Client: The target is osmotically inducible protein OsmC from Chromatiales, and the site is a helical surface on it.

Target sequence: MSDHGDDAASLTLCRTTEGRVRILHPCSADPTGSAGEGQPLGYNPVQHLAIALGCCMTEFARRFLERRGLPQTLIATLDWKLDGRHCRISRMDLTLRLATVLSDEDRHILDRMMNHCPVHQAMHGNVPVHIHLERLDDEGRRLAENDG

Starting minibinder, 94 residues: SRFEKLKKVLREIAKVVKGEEEMKKFLKKLDEAYKKAKSLEEKKKIVNKGIDAIFKAIVMMDSEEESQKLAKFVKDKLGYGPFDFNSPPFEPDN

The two are predicted to dock like this:
């Protein structure tokens, strides 16, 4: 049992062009090493919330990429902080990694669209959600595209 | 036709954006490309460019209130908007 006073927790998912979502980290309760099949069994309730938020926000990202004919492969990492005193999620960060480098204007557009997803909107006023965009490197692309 | 609906929406949006003349030039080029398109796939790409321009205009409005009003107008006319999670994408007629 880890005793961290301000633990950050994290979940990483990917989407492929087929629209399928896989959880890359952490693995579900299956330790066999083929756990990239996108099955979230064995996740705790906060991890399930992160999955729901990640799926919702990245669907808007996928649609943005699709409309532009851009590569749709993406990885998203959700990081959250818990307020242990009140047992609540105090903050979430979504880091979105895309194969295409977007202009400043397009990053703003995408940010606005993702923030309107219904799961994020359901959290509005209670949990701040921050979006960060990064480049999907070759390692990440291989990891996302290795879906078996 | 569904492309004619898209063109009508683009014309209305051109009246409210900062780059009205740029939007009008874009619309002319979009219309010319659509007339030359020979496949459904080409037509879908052209329609997607039009939709992308509309969505960009919406999110680039000066305020969230203005964005939401324009988004509602667009959804009413096309059945599809930038903040609409459940509607199918807008596509050209077959």
């Amino acid at each position: 049992m880890s005793d961290h006073g301000d633990d950050a927790a994290s979940l990483t998912l990917c989407r492929t062009t087929e629209g399928r979502v896989r959880i890359l980290h952490p693995c579900s309760a299956d330790p066999t090493g083929s756990a990239g099949e996108g099955q979230p069994l064995g996740y705790n309730p906060v991890q399930h919330l992160a999955i729901a938020l990640g799926c919702c926000m990245t669907e808007f990202a996928r649609r943005f990429l699709e409309r532009r004919g851009l590569p749709q492969t993406l990885i998203a990492t959700l990081d959250w902080k818990l307020d242990g005193r009140h047992c609540r999620i105090s903050r979430m960060d979504l880091t979105l990694r895309l194969a295409t480098v977007l202009s400043d204007e397009d990053r703003h557009i995408l940010d606005r669209m993702m923030n309107h997803c219904p799961v994020h909107q359901a959290m509005h006023g209670n949990v701040p959600v921050h979006i960060h965009l990064e480049r999907l490197d070759d390692e990440g692309r291989r990891l996302a595209e290795n879906d078996g | 036709s569904r492309f004619e609906k898209l063109k009508k929406v683009l014309r209305e949006i051109a009246k409210v954006v900062k780059g009205e003349e740029e939007m009008k030039k874009f619309l002319k080029k979009l219309d010319e490309a659509y007339k030359k398109a020979k496949s459904l796939e080409e037509k879908k790409k052209i329609v997607n460019k039009g939709i992308d321009a509309i969505f960009k205009a919406i999110v680039m409005m000066d305020s969230e209130e203005e964005s939401q009003k324009l988004a509602k107008f667009v959804k009413d006319k096309l059945g599809y908007g930038p903040f609409d999670f459940n509607s199918p994408p807008f596509e050209p007629d077959n």

How do they meet?

Consultant: Every structure and binding outcome here is computed, and none is measured. The binder's third helix lies against the target's Arg67, Arg68 and a stretch from Glu105 to Met113. A binder loop carrying Phe83, Asp84 and Phe85 reaches the target around Phe60, Arg63, His116 and Pro118. Each trial makes one mutation in the binder and is compared with the baseline, the best design so far.

Client: What happens with glutamine in place of Asp52, in the third helix?

Consultant: Predicted binding is much weaker. Asp52 forms a salt bridge with the target's Arg68, whereas the glutamine variant has no reliable placement on the target. An amide can hydrogen bond but lacks the negative charge, which may be what matters here.

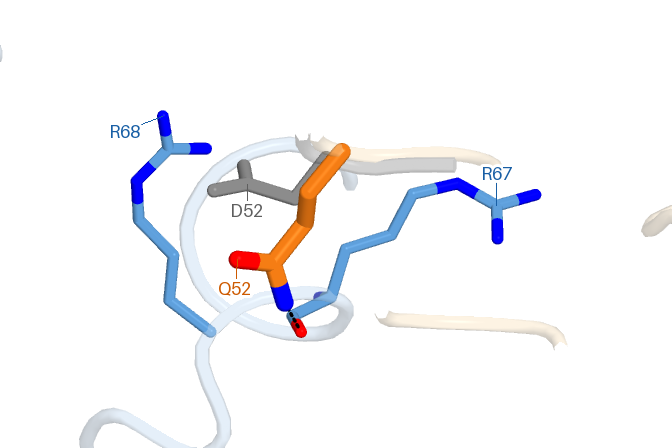
Glutamine (orange) in place of the binder's Asp52 (gray), with the target's Arg67 and Arg68 in blue. Only one of the repeated predictions is pictured each time, with dashes for its possible hydrogen bonds; the discussion ignores those that don't recur across predictions.

Client: And serine in place of Ala14, in the first helix?

Consultant: Predicted affinity is essentially unchanged. Neither residue keeps a steady contact with the target, so the added hydroxyl has no obvious partner there. The baseline keeps alanine.

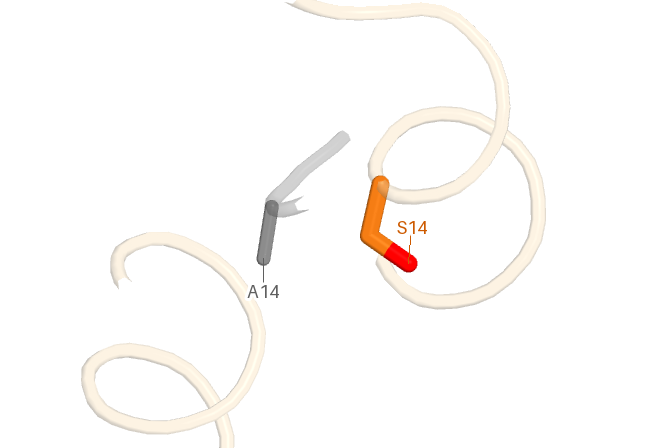
Serine in place of the binder's Ala14, with no target residue close enough to draw.

Client: What about leucine in place of Asp84, in the loop?

Consultant: It underperforms badly in silico. Asp84 has a backbone hydrogen bond with the target's Arg63, and with leucine the binding arrangement becomes uncertain. A hydrophobic side chain may disturb the loop's shape or suit this arginine-rich surface poorly.

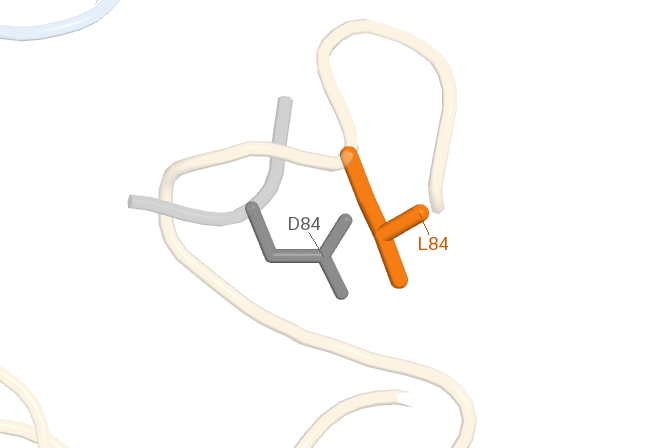
Leucine in place of the binder's Asp84.

Client: How does asparagine in place of Asp84 fare?

Consultant: This mutation is also expected to hurt greatly. No dependable complex emerges, so the bond to the target's Arg63 cannot be followed. Asparagine is nearly the same shape as aspartate, which suggests that size and polarity are insufficient without the charge.

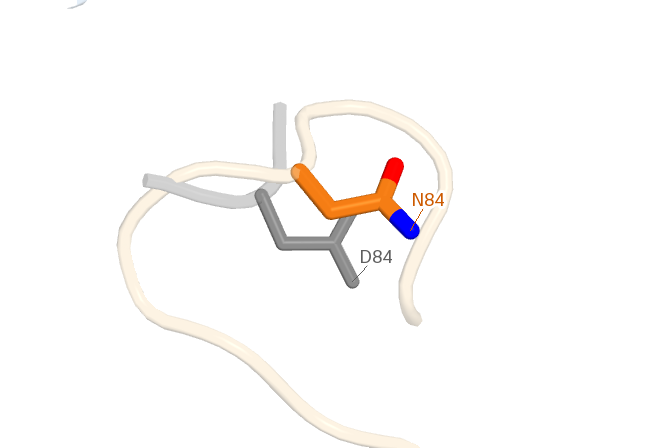
Asparagine in place of the binder's Asp84, laid onto the earlier design's pose.

Client: What does alanine in place of Asp52 do?

Consultant: Predicted affinity decreases sharply. Alanine loses the salt bridge to the target's Arg68 and makes no lasting contact of its own. The binder's Phe55 and Val59 also lose contact with the target's Arg67 and Met113, respectively. A new hydrogen bond from the binder's Asn48 to that Arg67 apparently cannot compensate.

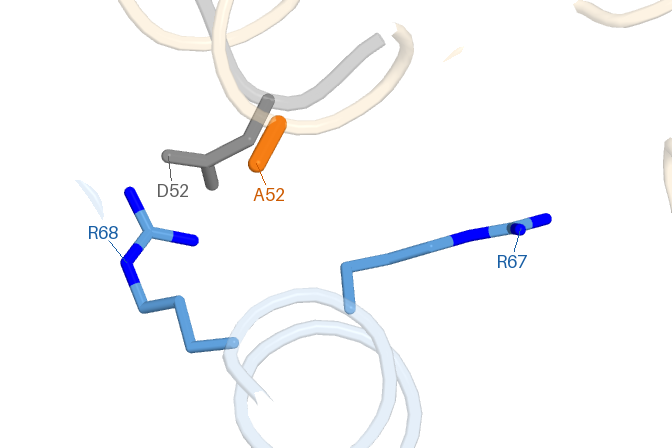
Alanine in place of the binder's Asp52, with the target's Arg67 and Arg68.

Client: And tyrosine in place of Phe85, in the loop?

Consultant: Predicted binding is stronger, and this variant becomes the baseline. Both rings rest against the target's Cys56, Glu59, Phe60 and Pro118, and both residues have a backbone hydrogen bond with its Arg63. The hydroxyl may suit the partly polar surroundings, but the unchanged contacts do not explain the gain.

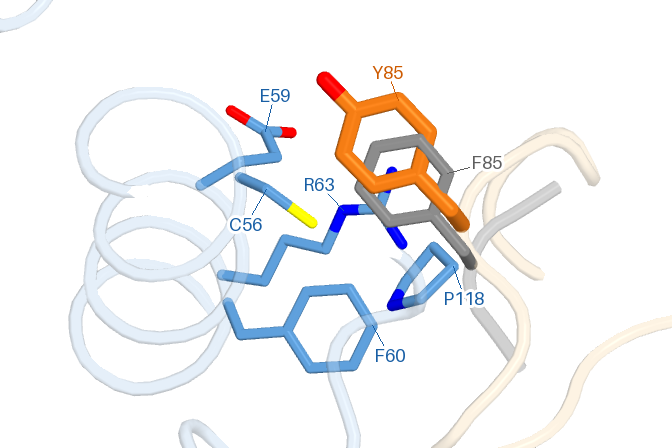
Tyrosine in place of the binder's Phe85, with the target's Cys56, Glu59, Phe60, Arg63 and Pro118.

Client: What comes of proline in place of Asp52?

Consultant: It falls far below the baseline in silico. Asp52 now forms salt bridges with both Arg67 and Arg68 of the target, while the proline variant cannot be placed with confidence. Proline removes the charge, as glutamine and alanine do, and may also distort the helix.

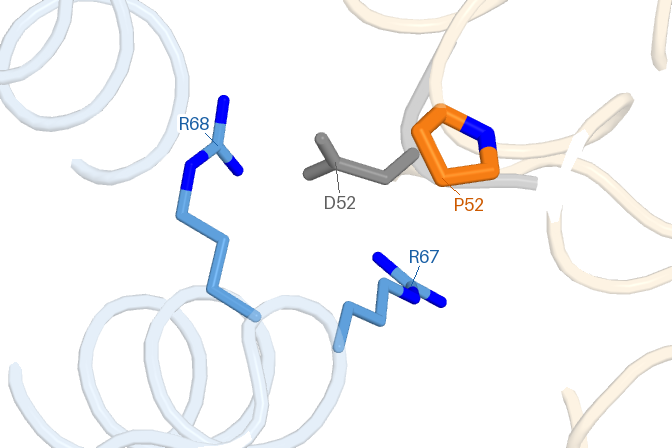
Proline in place of the binder's Asp52, with the target's Arg67 and Arg68.

Client: How about arginine in place of Tyr85?

Consultant: A large decrease in affinity is predicted. Tyrosine's seat against the target's Phe60 and Pro118 gives way to an uncertain complex. A flexible, positive side chain probably replaces a ring poorly, especially near the target's Arg63.

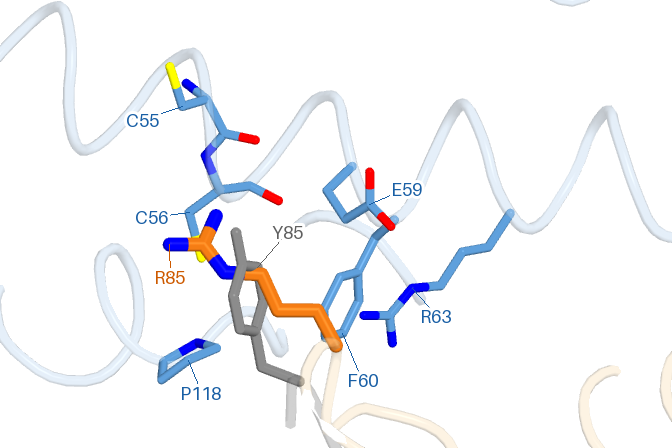
Arginine in place of the binder's Tyr85, laid onto the earlier pose, with target residues including Phe60, Arg63 and Pro118.

Client: What happens with asparagine in place of Phe83, in the same loop?

Consultant: It outperforms the baseline in silico and is carried forward alongside Tyr85. Asparagine touches the target's His116, as phenylalanine does. Meanwhile, the binder's Phe55 leaves the target's Arg67 for its Phe60 and His116. The binder's Val59 loses the target's Ile109, and the binder's Glu64 loses a salt bridge to the target's Arg112. The smaller residue may give Phe55 room to settle among the target's rings, outweighing those losses.

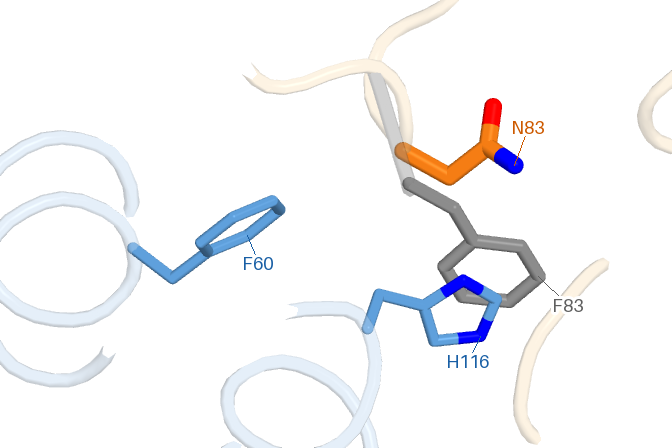
Asparagine in place of the binder's Phe83, with the target's Phe60 and His116.

Client: And glycine in place of Met61, in the loop after the third helix?

Consultant: That is expected to hurt considerably, although either residue only grazes the target's Arg112. Among other shifts, the binder's Phe55 trades the target's Phe60 and Met113 for its Arg67, while the binder's Val59 and Asn83 gain interactions with the target's His116. Glycine's flexibility may unsettle the helix end and so act indirectly.

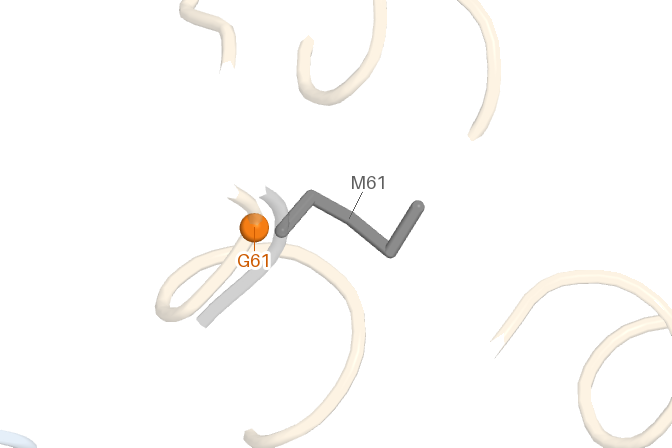
Glycine in place of the binder's Met61.

Client: What does lysine in place of Asp84 give?

Consultant: Much weaker predicted binding, with no trustworthy bound arrangement. In this baseline Asp84 only brushes the target's Phe60 and Arg63, so direct contacts explain little. Leucine, asparagine and lysine all remove a negative charge, which may support the loop or complement the positive site.

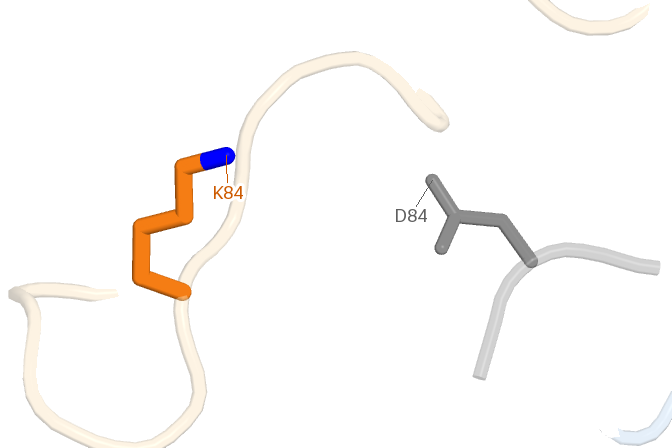
Lysine in place of the binder's Asp84, laid onto the earlier pose.

Client: How does tryptophan in place of Met60, in the third helix, fare?

Consultant: It underperforms by a wide margin in silico. Methionine lies against the target's His108, Ile109 and Arg112, but the tryptophan variant finds no convincing fit. Its rigid double ring may be too bulky for a spot that a flexible chain can follow.

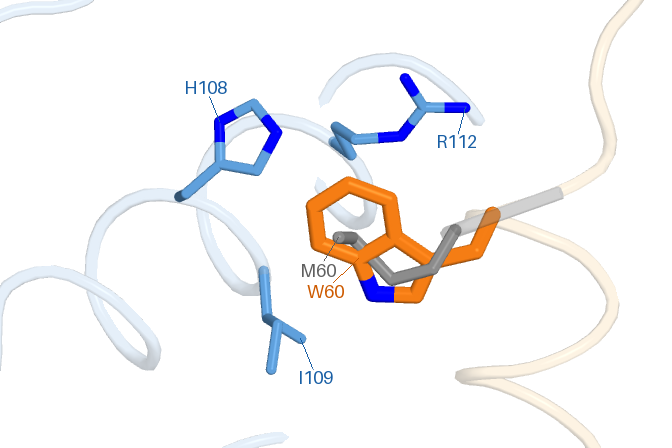
Tryptophan in place of the binder's Met60, with the target's His108, Ile109 and Arg112.

Client: And serine in place of Met60?

Consultant: Predicted affinity drops steeply. Serine loses the target's His108 and Ile109 and scarcely reaches its Arg112. Together with the tryptophan trial, this suggests a need for hydrophobic reach without excess bulk.

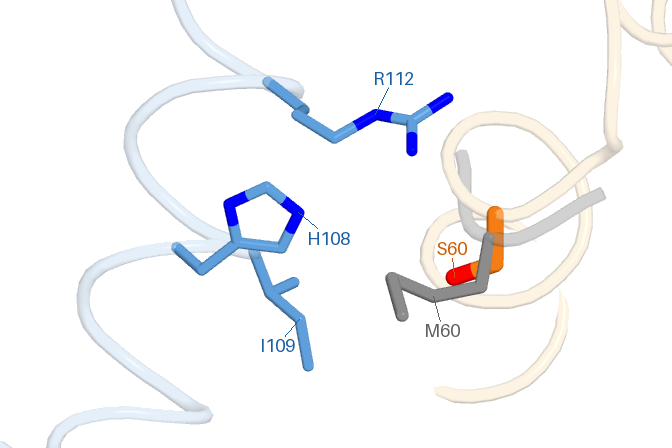
Serine in place of the binder's Met60, with the target's His108, Ile109 and Arg112.

Client: What about glutamine in place of Phe55, in the third helix?

Consultant: Binding is predicted to be far weaker. Phenylalanine nestles against the target's Phe60, Met113 and His116, and glutamine retains only Met113. A polar amide probably cannot supply the broad, nonpolar face that spans these residues.

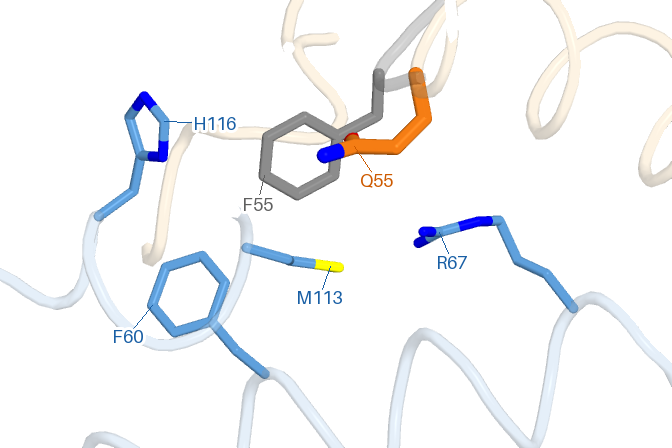
Glutamine in place of the binder's Phe55, with the target's Phe60, Arg67, Met113 and His116.

Client: What happens with phenylalanine in place of Tyr85, restoring the starting residue?

Consultant: The reversal is expected to hurt substantially. The ring keeps its other partners but loses the target's Pro118. The binder's Phe55 also abandons the target's Phe60, Met113 and His116 for its Arg67, while the binder's Val59 and Ser67 pick up that His116. With Asn83 present, the hydroxyl seems to help position the wider interface, though no specific bond accounts for it.

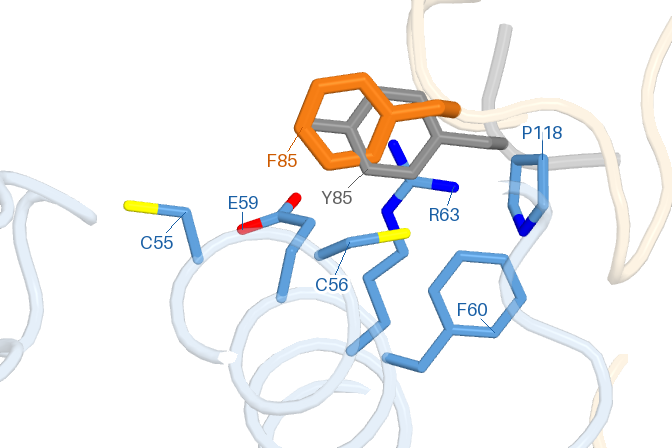
Phenylalanine in place of the binder's Tyr85, with target residues including Cys56, Glu59, Phe60 and Pro118.

Client: How about asparagine in place of Ile58, in the third helix?

Consultant: It strongly underperforms in silico, and its position on the target is unresolved. Ile58 makes only glancing contact with the target's His116, which hardly explains the loss. Its hydrophobic side chain may instead support the binder's own fold.

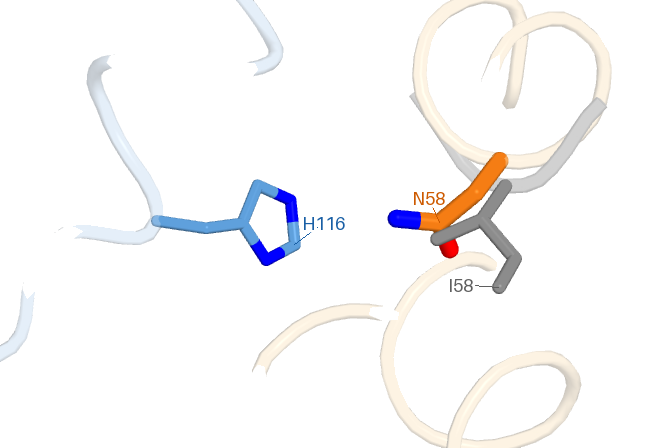
Asparagine in place of the binder's Ile58, laid onto the earlier pose, with the target's His116.

Client: And serine in place of Val59, next along the helix?

Consultant: Computed affinity decreases greatly. Valine sits against the target's Arg112 and Met113, with a backbone hydrogen bond to that arginine, while serine yields no reliable complex. Serine has the same backbone groups, so lost nonpolar packing is the likelier cause.

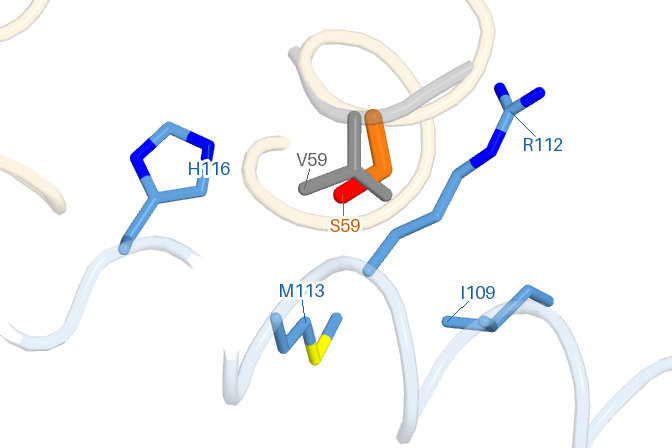
Serine in place of the binder's Val59, laid onto the earlier pose, with the target's Ile109, Arg112, Met113 and His116.

Client: What does histidine in place of Tyr85 do?

Consultant: Predicted binding is much weaker. Tyrosine fits against the target's Cys56, Glu59, Phe60 and Pro118, whereas the histidine variant has no clear placement. Its smaller, more polar ring may cover that patch poorly, so aromatic character alone seems insufficient.

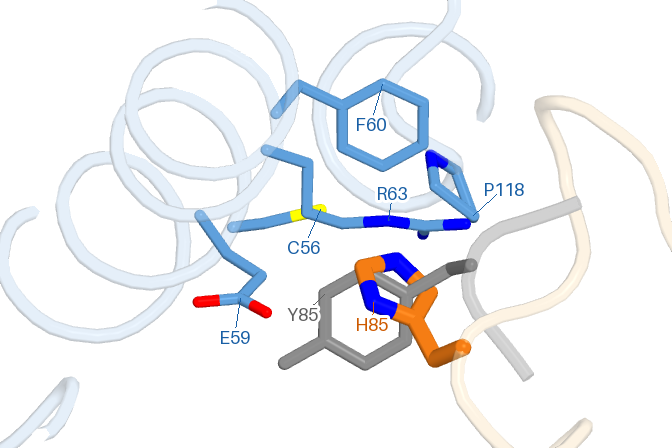
Histidine in place of the binder's Tyr85, with the target's Cys56, Glu59, Phe60, Arg63 and Pro118.

Client: Which design is best overall?

Consultant: The one with tyrosine in place of Phe85 and asparagine in place of Phe83. It far outperforms the starting design in silico, and its interface is predicted with confidence.

Final sequence: SRFEKLKKVLREIAKVVKGEEEMKKFLKKLDEAYKKAKSLEEKKKIVNKGIDAIFKAIVMMDSEEESQKLAKFVKDKLGYGPNDYNSPPFEPDN

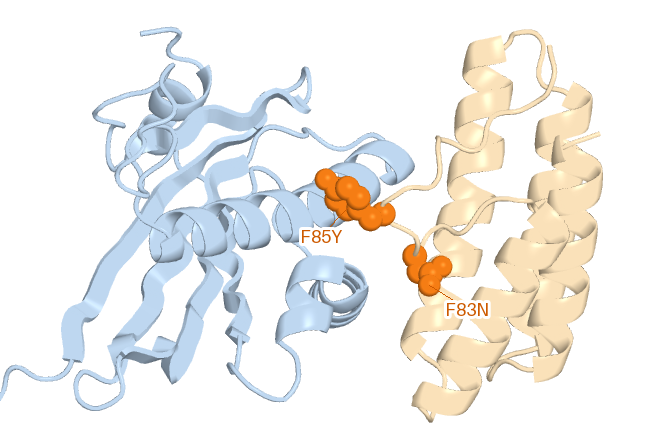
The whole final complex, with the target pale blue, the binder pale orange and its changed side chains, Asn83 and Tyr85, as orange spheres.

Client: So what does this target want from a binder?

Consultant: The predictions favor a helix that combines charge with fitted hydrophobic packing. On the binder, that means a negative Asp52 facing the target's Arg67 and Arg68, and an aromatic Phe55 against the target's Phe60, Met113 and His116. A compact, nonpolar Val59 meets the target's Arg112 and Met113, and a long, flexible Met60 covers its His108, Ile109 and Arg112. The binder's Asn48 and Ile51 also touch the target's Arg67, and the binder's Lys56 pairs with the target's Glu105, but no trial tests those positions.

In the binder's loop, the predictions favor tyrosine at 85 over phenylalanine, histidine or arginine, asparagine at 83 over phenylalanine, and aspartate at 84. They argue against removing the charge at 52 or 84, putting polar residues at 55 or 59, and making 60 much larger or smaller. They also favor keeping the binder's Ile58 and Met61, where asparagine and glycine, respectively, are expected to hurt greatly even though these positions hardly meet the target.